Student: The target is the sulfurtransferase complex subunit TusB from Kushneria: MMADTIQLPAISSGATLHLLNRATHAHGTWEEMMRALGEQDPVLLIEDGVTSLIRPPKALMALGERLYVLEEDLQARGVTSLLFEIGAQRIDMQGFVLLTERCERIISWF

The starting minibinder is: SPRRRTDIYFAGDVSDAEFQAFIERLAAALPGPEIVPAPPEPGDSPNADVTEIRTATLVFTIRKDN

In silico complex, binder last:
């Protein structure tokens, strides 16, 4: 069932949601994001940031289940079929809202 | 109705147009939160390594059936 594919594991009440709005190969802000990342902080690839999954850095893949990607941004960029084996959790805008509600703060990295 | 507030901090080189487009996208996609842009304030940085920050506040209006 599609409703069961979005799993939001126990996120600590102090967690920061990090939005990566630009691809890791395009600009250096993802490195600042990684330095600011707390142990339990989720990361969501959004907008052009979803293209990071075409050639992902090892540090990004090491996030494991904390890594999310916004499905509609994958679809808008036509990359969905190329990325089906990547381990990032695919969520929709409703899943994004749930992440914002579970986290104490949000940082958008342009 | 009760409201929830969650701040969004914007790090990096975001233009006014990019900021506004992203805020409008969130507002259009979600039936709940009002989004209130806030001016950047030097003391609001969640990370000491980030020197320029813009902020917006997501104000969720939660309505339950009476």
């Amino acid at each position: 069932m599609m409703a069961d594919t979005i799993q939001l594991p126990a996120i600590s009440s102090g967690a920061t949601l990090h939005l990566l709005n630009r691809a890791t190969h395009a600009h250096g802000t993802w490195e600042e994001m990684m330095r600011a990342l707390g142990e339990q902080d989720p990361v969501l690839l959004i907008e052009d940031g979803v293209t990071s999954l075409i050639r992902p850095p090892k540090a990004l893949m090491a996030l494991g289940e904390r890594l999310y990607v916004l499905e509609e941004d994958l679809q808008a960029r036509g990359v969905t079929s190329l990325l089906f084996e990547i381990g990032a959790q695919r969520i929709d805008m409703q899943g994004f809202v749930l992440l914002t509600e579970r986290c104490e703060r949000i940082i958008s990295w342009f | 109705s009760p409201r929830r507030r969650t701040d969004i901090y914007f790090a990096g080189d975001v233009s006014d147009a990019e900021f506004q487009a992203f805020i409008e996208r969130l507002a259009a996609a979600l039936p709940g939160p009002e989004i209130v842009p806030a001016p950047p304030e030097p003391g609001d940085s969640p990370n000491a390594d980030v020197t320029e920050i813009r902020t917006a506040t997501l104000v969720f209006t939660i309505r339950k059936d009476n």

Tutor: Every structure and binding outcome here is predicted rather than measured.

Student: Binder D7 makes a backbone hydrogen bond with target I106, and binder R25 forms salt bridges with target E47, E72 and D73. Does D7N with R25K enhance binding?

Tutor: No, predicted binding is essentially unaltered, so the starting sequence remains the working design. N7 keeps the backbone bond, while K25 keeps the salt bridges and also rests against target M93. Both substitutions seem to preserve the chemistry in use.

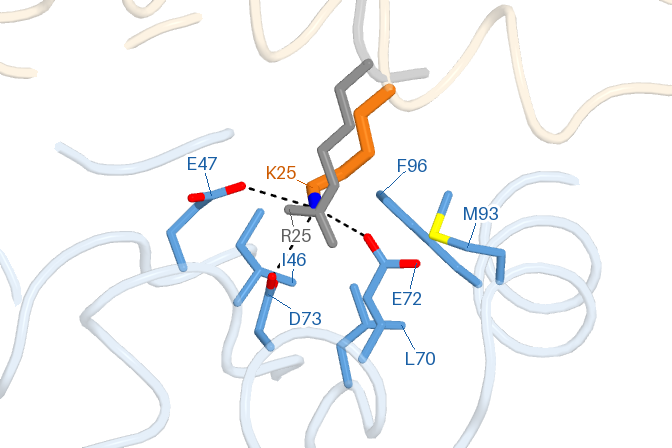
R25K near target E47, E72, D73 and M93, with the old side chain gray, the new one orange and target residues blue. The close-ups each come from a single predicted structure, whose polar contacts are dashed; the text follows the consensus of the predictions, so the two can differ.

Student: The binder's helix uses E18 to pair with target R22 and touch F110, and F22 to contact target L19, I46 and E47. Is D7A, E18V and F22V better or worse than the working design?

Tutor: Far worse; predicted binding drops, and the mutant has no reliable placement on the target. Shrinking F22 to valine may leave a hydrophobic gap, but the substitutions cannot be judged separately.

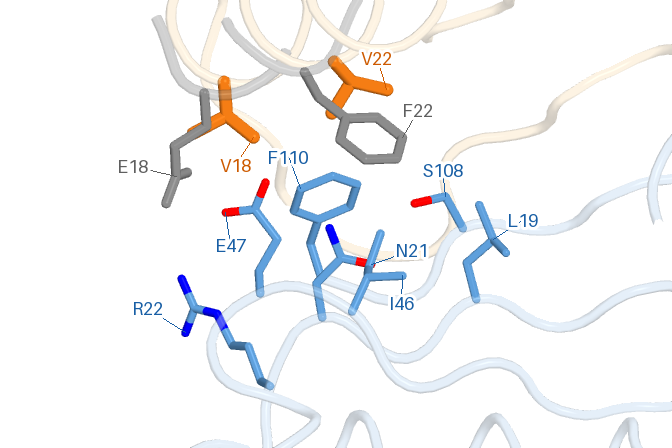
F22V and E18V near target L19, R22, I46, E47 and F110.

Student: A11, in a binder loop, bonds backbone to backbone with target S108 and F110 and lies against W109. Does binding survive A11L intact?

Tutor: Yes, intact in the prediction, though without a gain. Leucine keeps those contacts and also reaches target I107, so there appears to be room for a larger side chain.

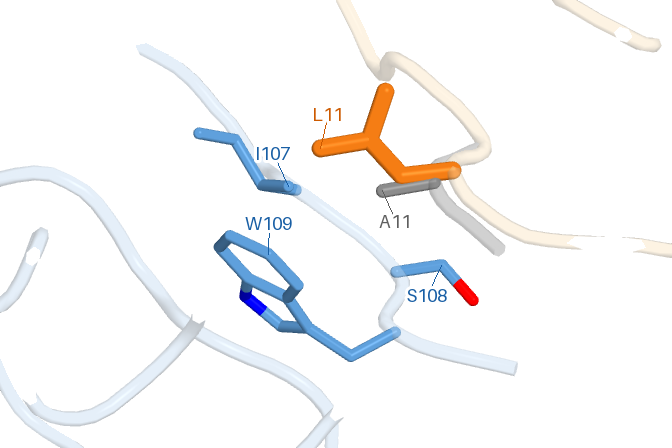
A11L beside target I107, S108 and W109.

Student: Next in that loop, G12 only grazes target T29 and F110. Verdict on G12L with E18D, which shortens the partner of target R22?

Tutor: Strongly detrimental in the prediction, with no trustworthy binding geometry. Glycine allows backbone angles that leucine resists, and aspartate is less suited to a helix than glutamate. Either could contribute.

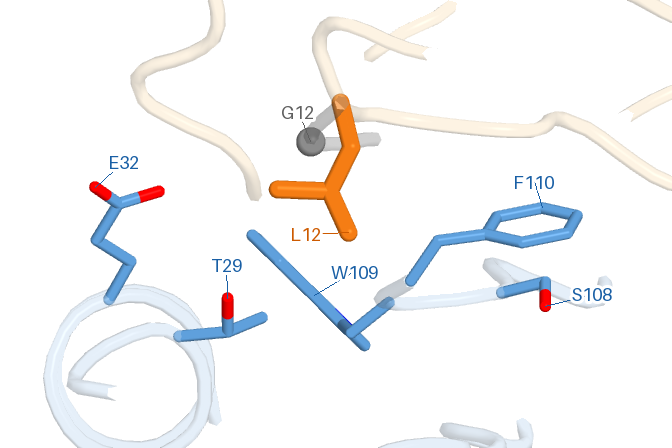
G12L near target T29, W109 and F110.

Student: Binder L30, just past the helix, rests on target V97, while R25 faces the target's acidic cluster. With R25A and L30R, would the binder hold on more firmly?

Tutor: No, far less firmly, according to the prediction, and its position becomes uncertain. Alanine cannot form salt bridges, and arginine brings charge to a hydrophobic contact, but this pair cannot tell us which matters.

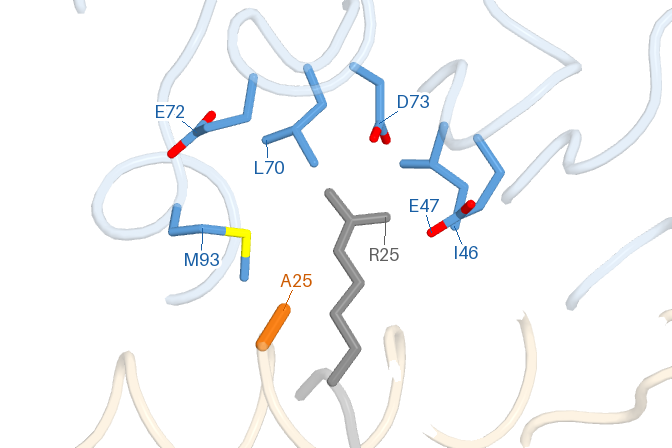
R25A facing target E47, E72 and D73.

Student: Binder L26 sits against target F96. Does L26I, together with R25V at the salt-bridging position, enhance binding?

Tutor: No, computed binding is about the same. V25 only brushes target E47 and M93, and I26 still meets F96. Binder F22 trades target I46 for S108 and F110. The salt bridges thus look dispensable here, which casts suspicion on L30R in the previous mutant.

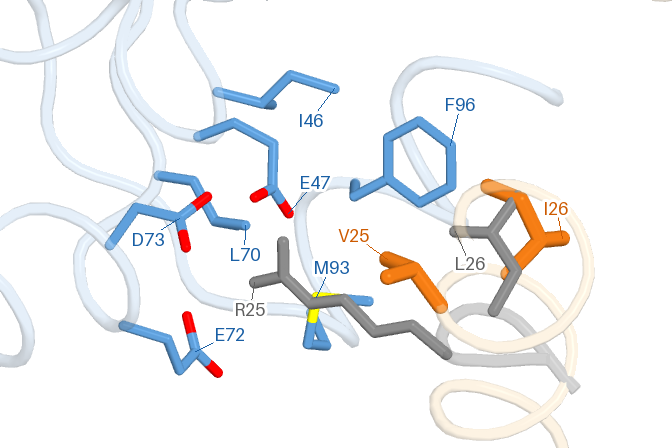
R25V and L26I near target E47, E72, D73, M93 and F96.

Student: On the binder's first strand, I8 contacts target I106, and F10 contacts target S108 and F110. Is I8V and F10Y, plus L30G beside target V97, better or worse?

Tutor: Much worse; predicted binding falls and no dependable complex emerges. I8V and L30G both remove hydrophobic surface, while F10Y adds a hydroxyl to a large ring. The blame cannot be divided.

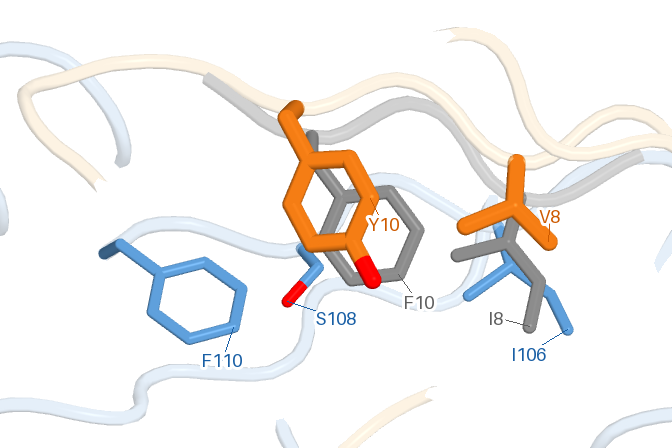
F10Y and I8V alongside target I106, S108 and F110.

Student: V14, in the loop before the binder's helix, leans on target F110. Does binding survive V14F?

Tutor: No, it is predicted to weaken, and the binder's placement is unclear. This substitution stands alone, so a reasonable inference is that the site prefers something as compact as valine.

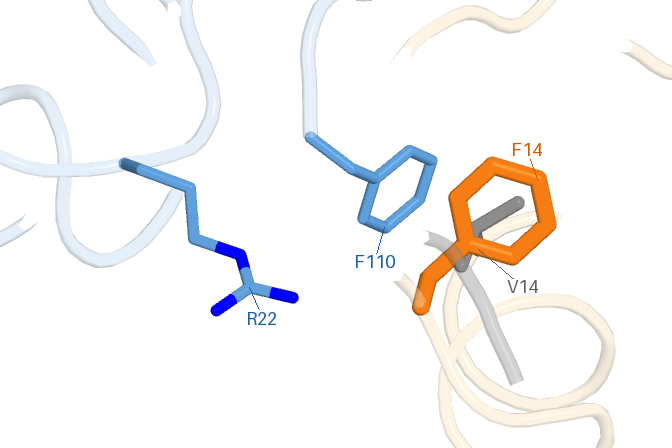
V14F near target R22 and F110.

Student: Back on the helix, E18 meets target R22 and F110, and F22 meets target L19, I46 and E47. Verdict on E18M with F22L?

Tutor: Neutral in the prediction. M18 gives up the salt bridge but stays on target F110, while L22 only skims target I46, F96 and S108. Binder L58 picks up target E101. Neither the charge at 18 nor the ring at 22 seems essential.

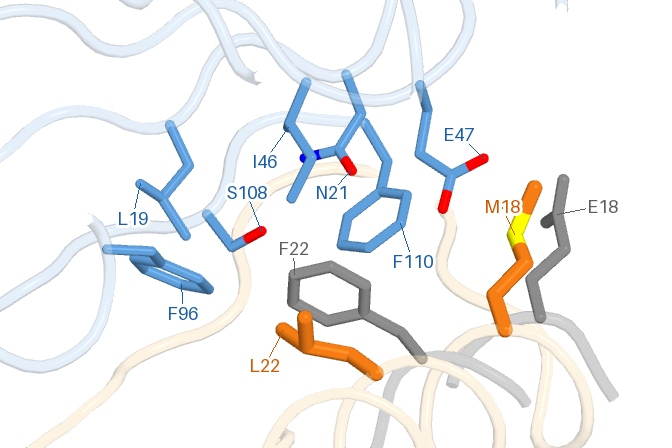
F22L and E18M near target L19, I46, F96, S108 and F110.

Student: R4, early in the binder's first strand, hardly reaches target E101, and L26 rests on target F96. Would R4Y with L26G hold more firmly?

Tutor: No, the predicted hold is weaker, with no settled arrangement. Glycine removes the hydrophobic side chain and tends to destabilize helices, a plausible cause, although R4Y may contribute.

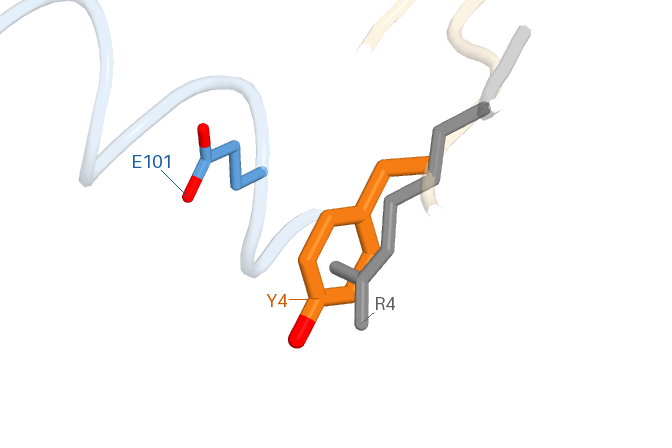
R4Y near target E101.

Student: The backbone of binder D13 hydrogen-bonds to target R22. Does D13W, with R4N at the light contact with target E101, enhance binding?

Tutor: No, it reduces predicted binding and leaves the docking in doubt. Tryptophan might disturb the loop, or losing arginine's charge might matter. The contacts do not settle it.

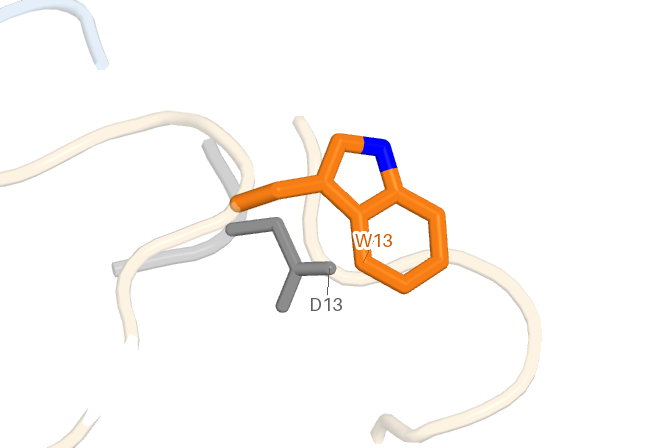
D13W, with no target residue close enough to be drawn.

Student: Now take F10Y at target S108 and F110, R25Y at the acidic cluster, and L30I at target V97. Better or worse?

Tutor: Worse; predicted binding drops, without a credible bound structure. F10Y has now appeared in two weakened mutants and changes to L30 in three, but always with other substitutions, so these remain suspicions.

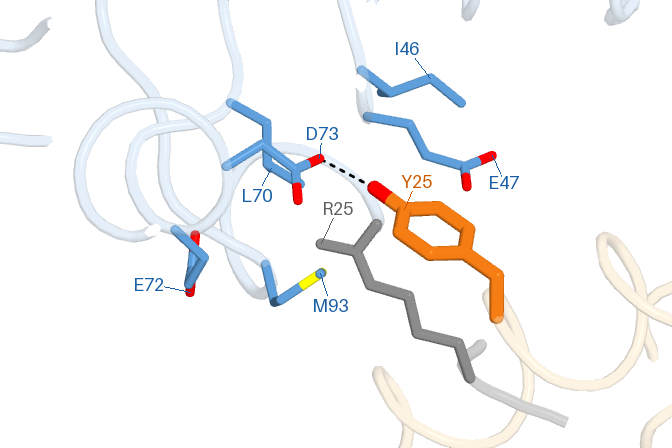
R25Y near target E47, E72, D73 and M93.

Student: Does binding survive E18A alone, given that glutamate's salt bridge with target R22 and contact with F110?

Tutor: Yes, it is predicted to stay intact. A18 still touches target F110, and binder R25 gains contact with target M93. The salt bridge evidently adds little, which points toward G12L in the earlier pair without clearing E18D. The working design is still the starting one.

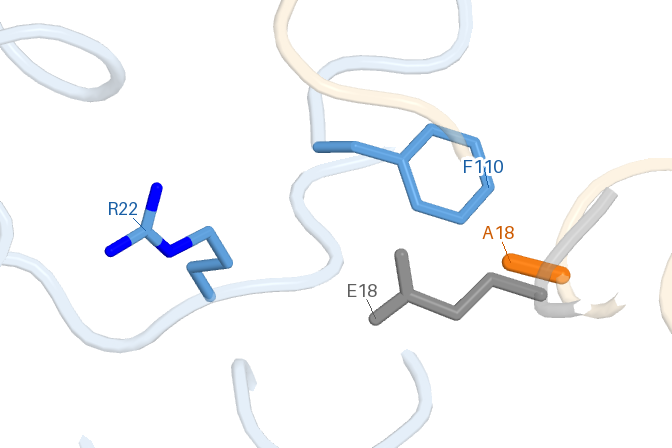
E18A near target R22 and F110.

Student: Binder F10 lays its ring against target S108 and F110. Verdict on F10D?

Tutor: Beneficial in the prediction, and it becomes the working design. D10 hydrogen-bonds to target S108. The backbone bond with target F110 passes from binder A11 to D13, binder F22 gains contact with F110, and E18 loses its salt bridge. A short polar side chain probably suits the serine and lets the neighboring residues settle around the target's last residue.

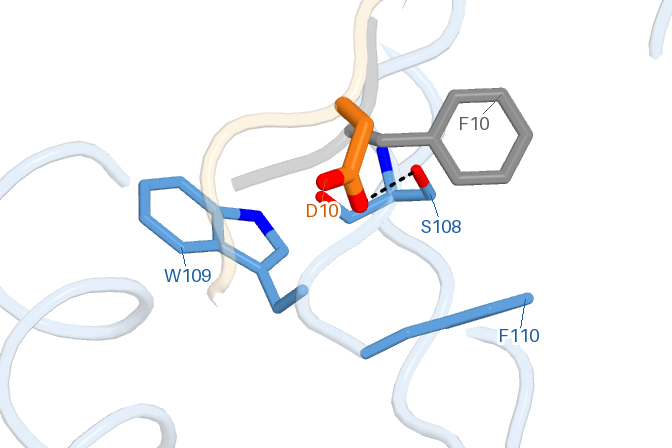
F10D beside target S108, W109 and F110.

Student: In this working design, R4 lies against target E101 and hydrogen-bonds to its backbone, while F60, on the binder's last strand, contacts target T100. Would R4L with F60L hold more firmly?

Tutor: No, the predicted hold is far weaker, and no convincing binding mode appears. Leucine cannot make arginine's side-chain hydrogen bond and offers less surface than phenylalanine. Either loss could loosen this edge of the interface.

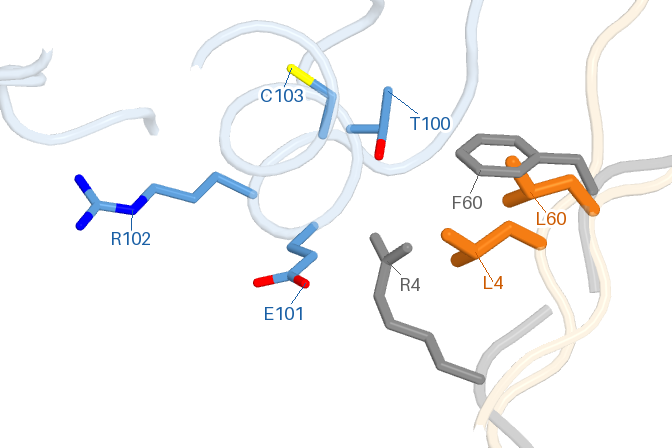
R4L and F60L laid onto the earlier design's pose, near target T100 and E101.

Student: Binder Q20, in the helix, and D49, in the third strand, have no lasting target contacts. L58, on the last strand, just brushes target V97. Do Q20A, D49T and L58R enhance binding?

Tutor: Yes, predicted binding improves greatly, and all three enter the working design. R58 hydrogen-bonds to target T100 and forms a salt bridge with E101, while binder R25 gains target M93. A long, positive side chain suits that polar, acidic spot, making L58R the likeliest contributor. A20 and T49 stay off the target but could help through the fold.

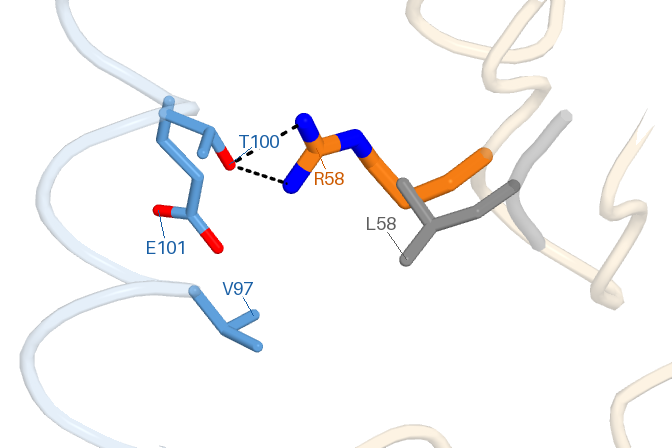
L58R near target V97, T100 and E101.

Student: Binder D7 pairs its backbone with target I106, and V14 touches target F110. Is D7M with V14I better or worse than the working design?

Tutor: Worse; predicted binding drops and the binder shifts. M7 contacts target T100 and I106 but lacks the backbone bond, and I14 only grazes target N21. Binder R5 now bonds to the backbone of target T100, E101 and C103, while binder R4 loses its bond to E101, and T6 and I8 leave target I106. Disrupted strand pairing probably outweighs the new contacts, though either substitution could be responsible.

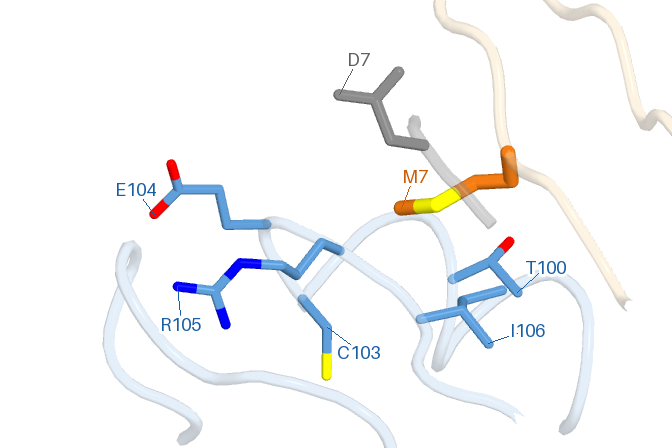
D7M near target T100, C103 and I106.

Student: Neither I23, in the binder's helix, nor N47, in a binder loop, touches the target consistently. Does binding survive I23V with N47D?

Tutor: Yes, and it is predicted to improve, so both join the working design. Neither new residue makes steady contact with the target, so contacts do not explain the gain.

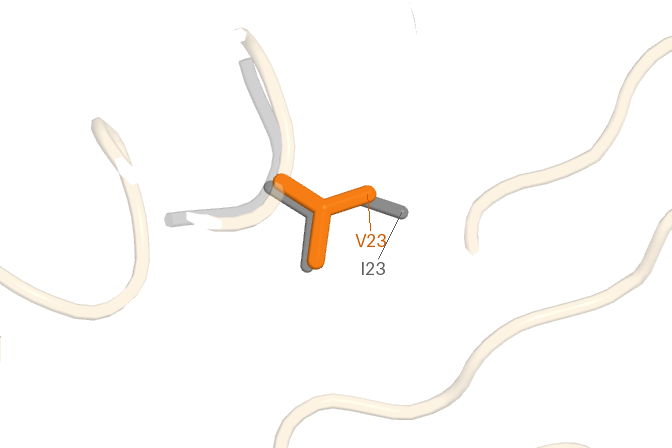
I23V, with no target residue close enough to be drawn.

Student: Which design comes out best overall?

Tutor: That last one, carrying F10D, Q20A, I23V, N47D, D49T and L58R. It is predicted to bind far better than the start, with a confidently modelled interface: SPRRRTDIYDAGDVSDAEFAAFVERLAAALPGPEIVPAPPEPGDSPDATVTEIRTATRVFTIRKDN

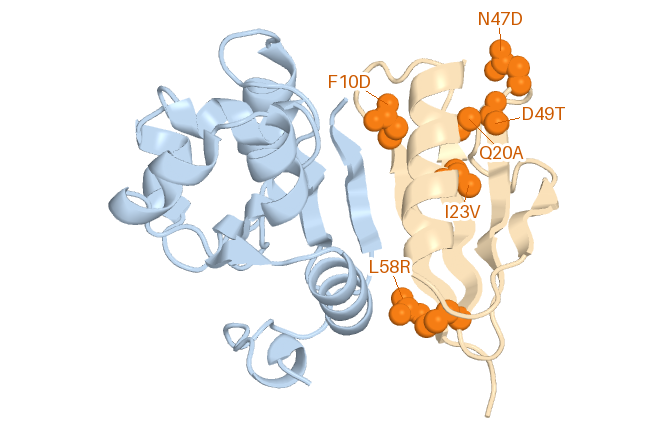
The final complex, with the target pale blue, the binder pale orange and side chains that differ from the start as orange spheres.

Student: So what does this target want from a binder?

Tutor: The predictions favor a strand that pairs with the target's last strand, with binder positions 7, 9 and 11 making backbone bonds to target I106 and S108. They favor aspartate at binder 10 for target S108 and compact valine at 14 against target F110.

They also favor keeping hydrophobic side chains at binder 22, 26 and 30, facing target L19, F96 and V97. Near target T100 and E101, the preferred design has arginines at 4 and 58 and phenylalanine at 60. The salt bridges from binder 18 and 25 look optional, and position 11 accepts leucine.

Avoid phenylalanine at 14 and anything that displaces the paired strand. Be wary of replacing G12, R4 or L30, or of cutting down F22 or L26 sharply, though those warnings all come from combined substitutions.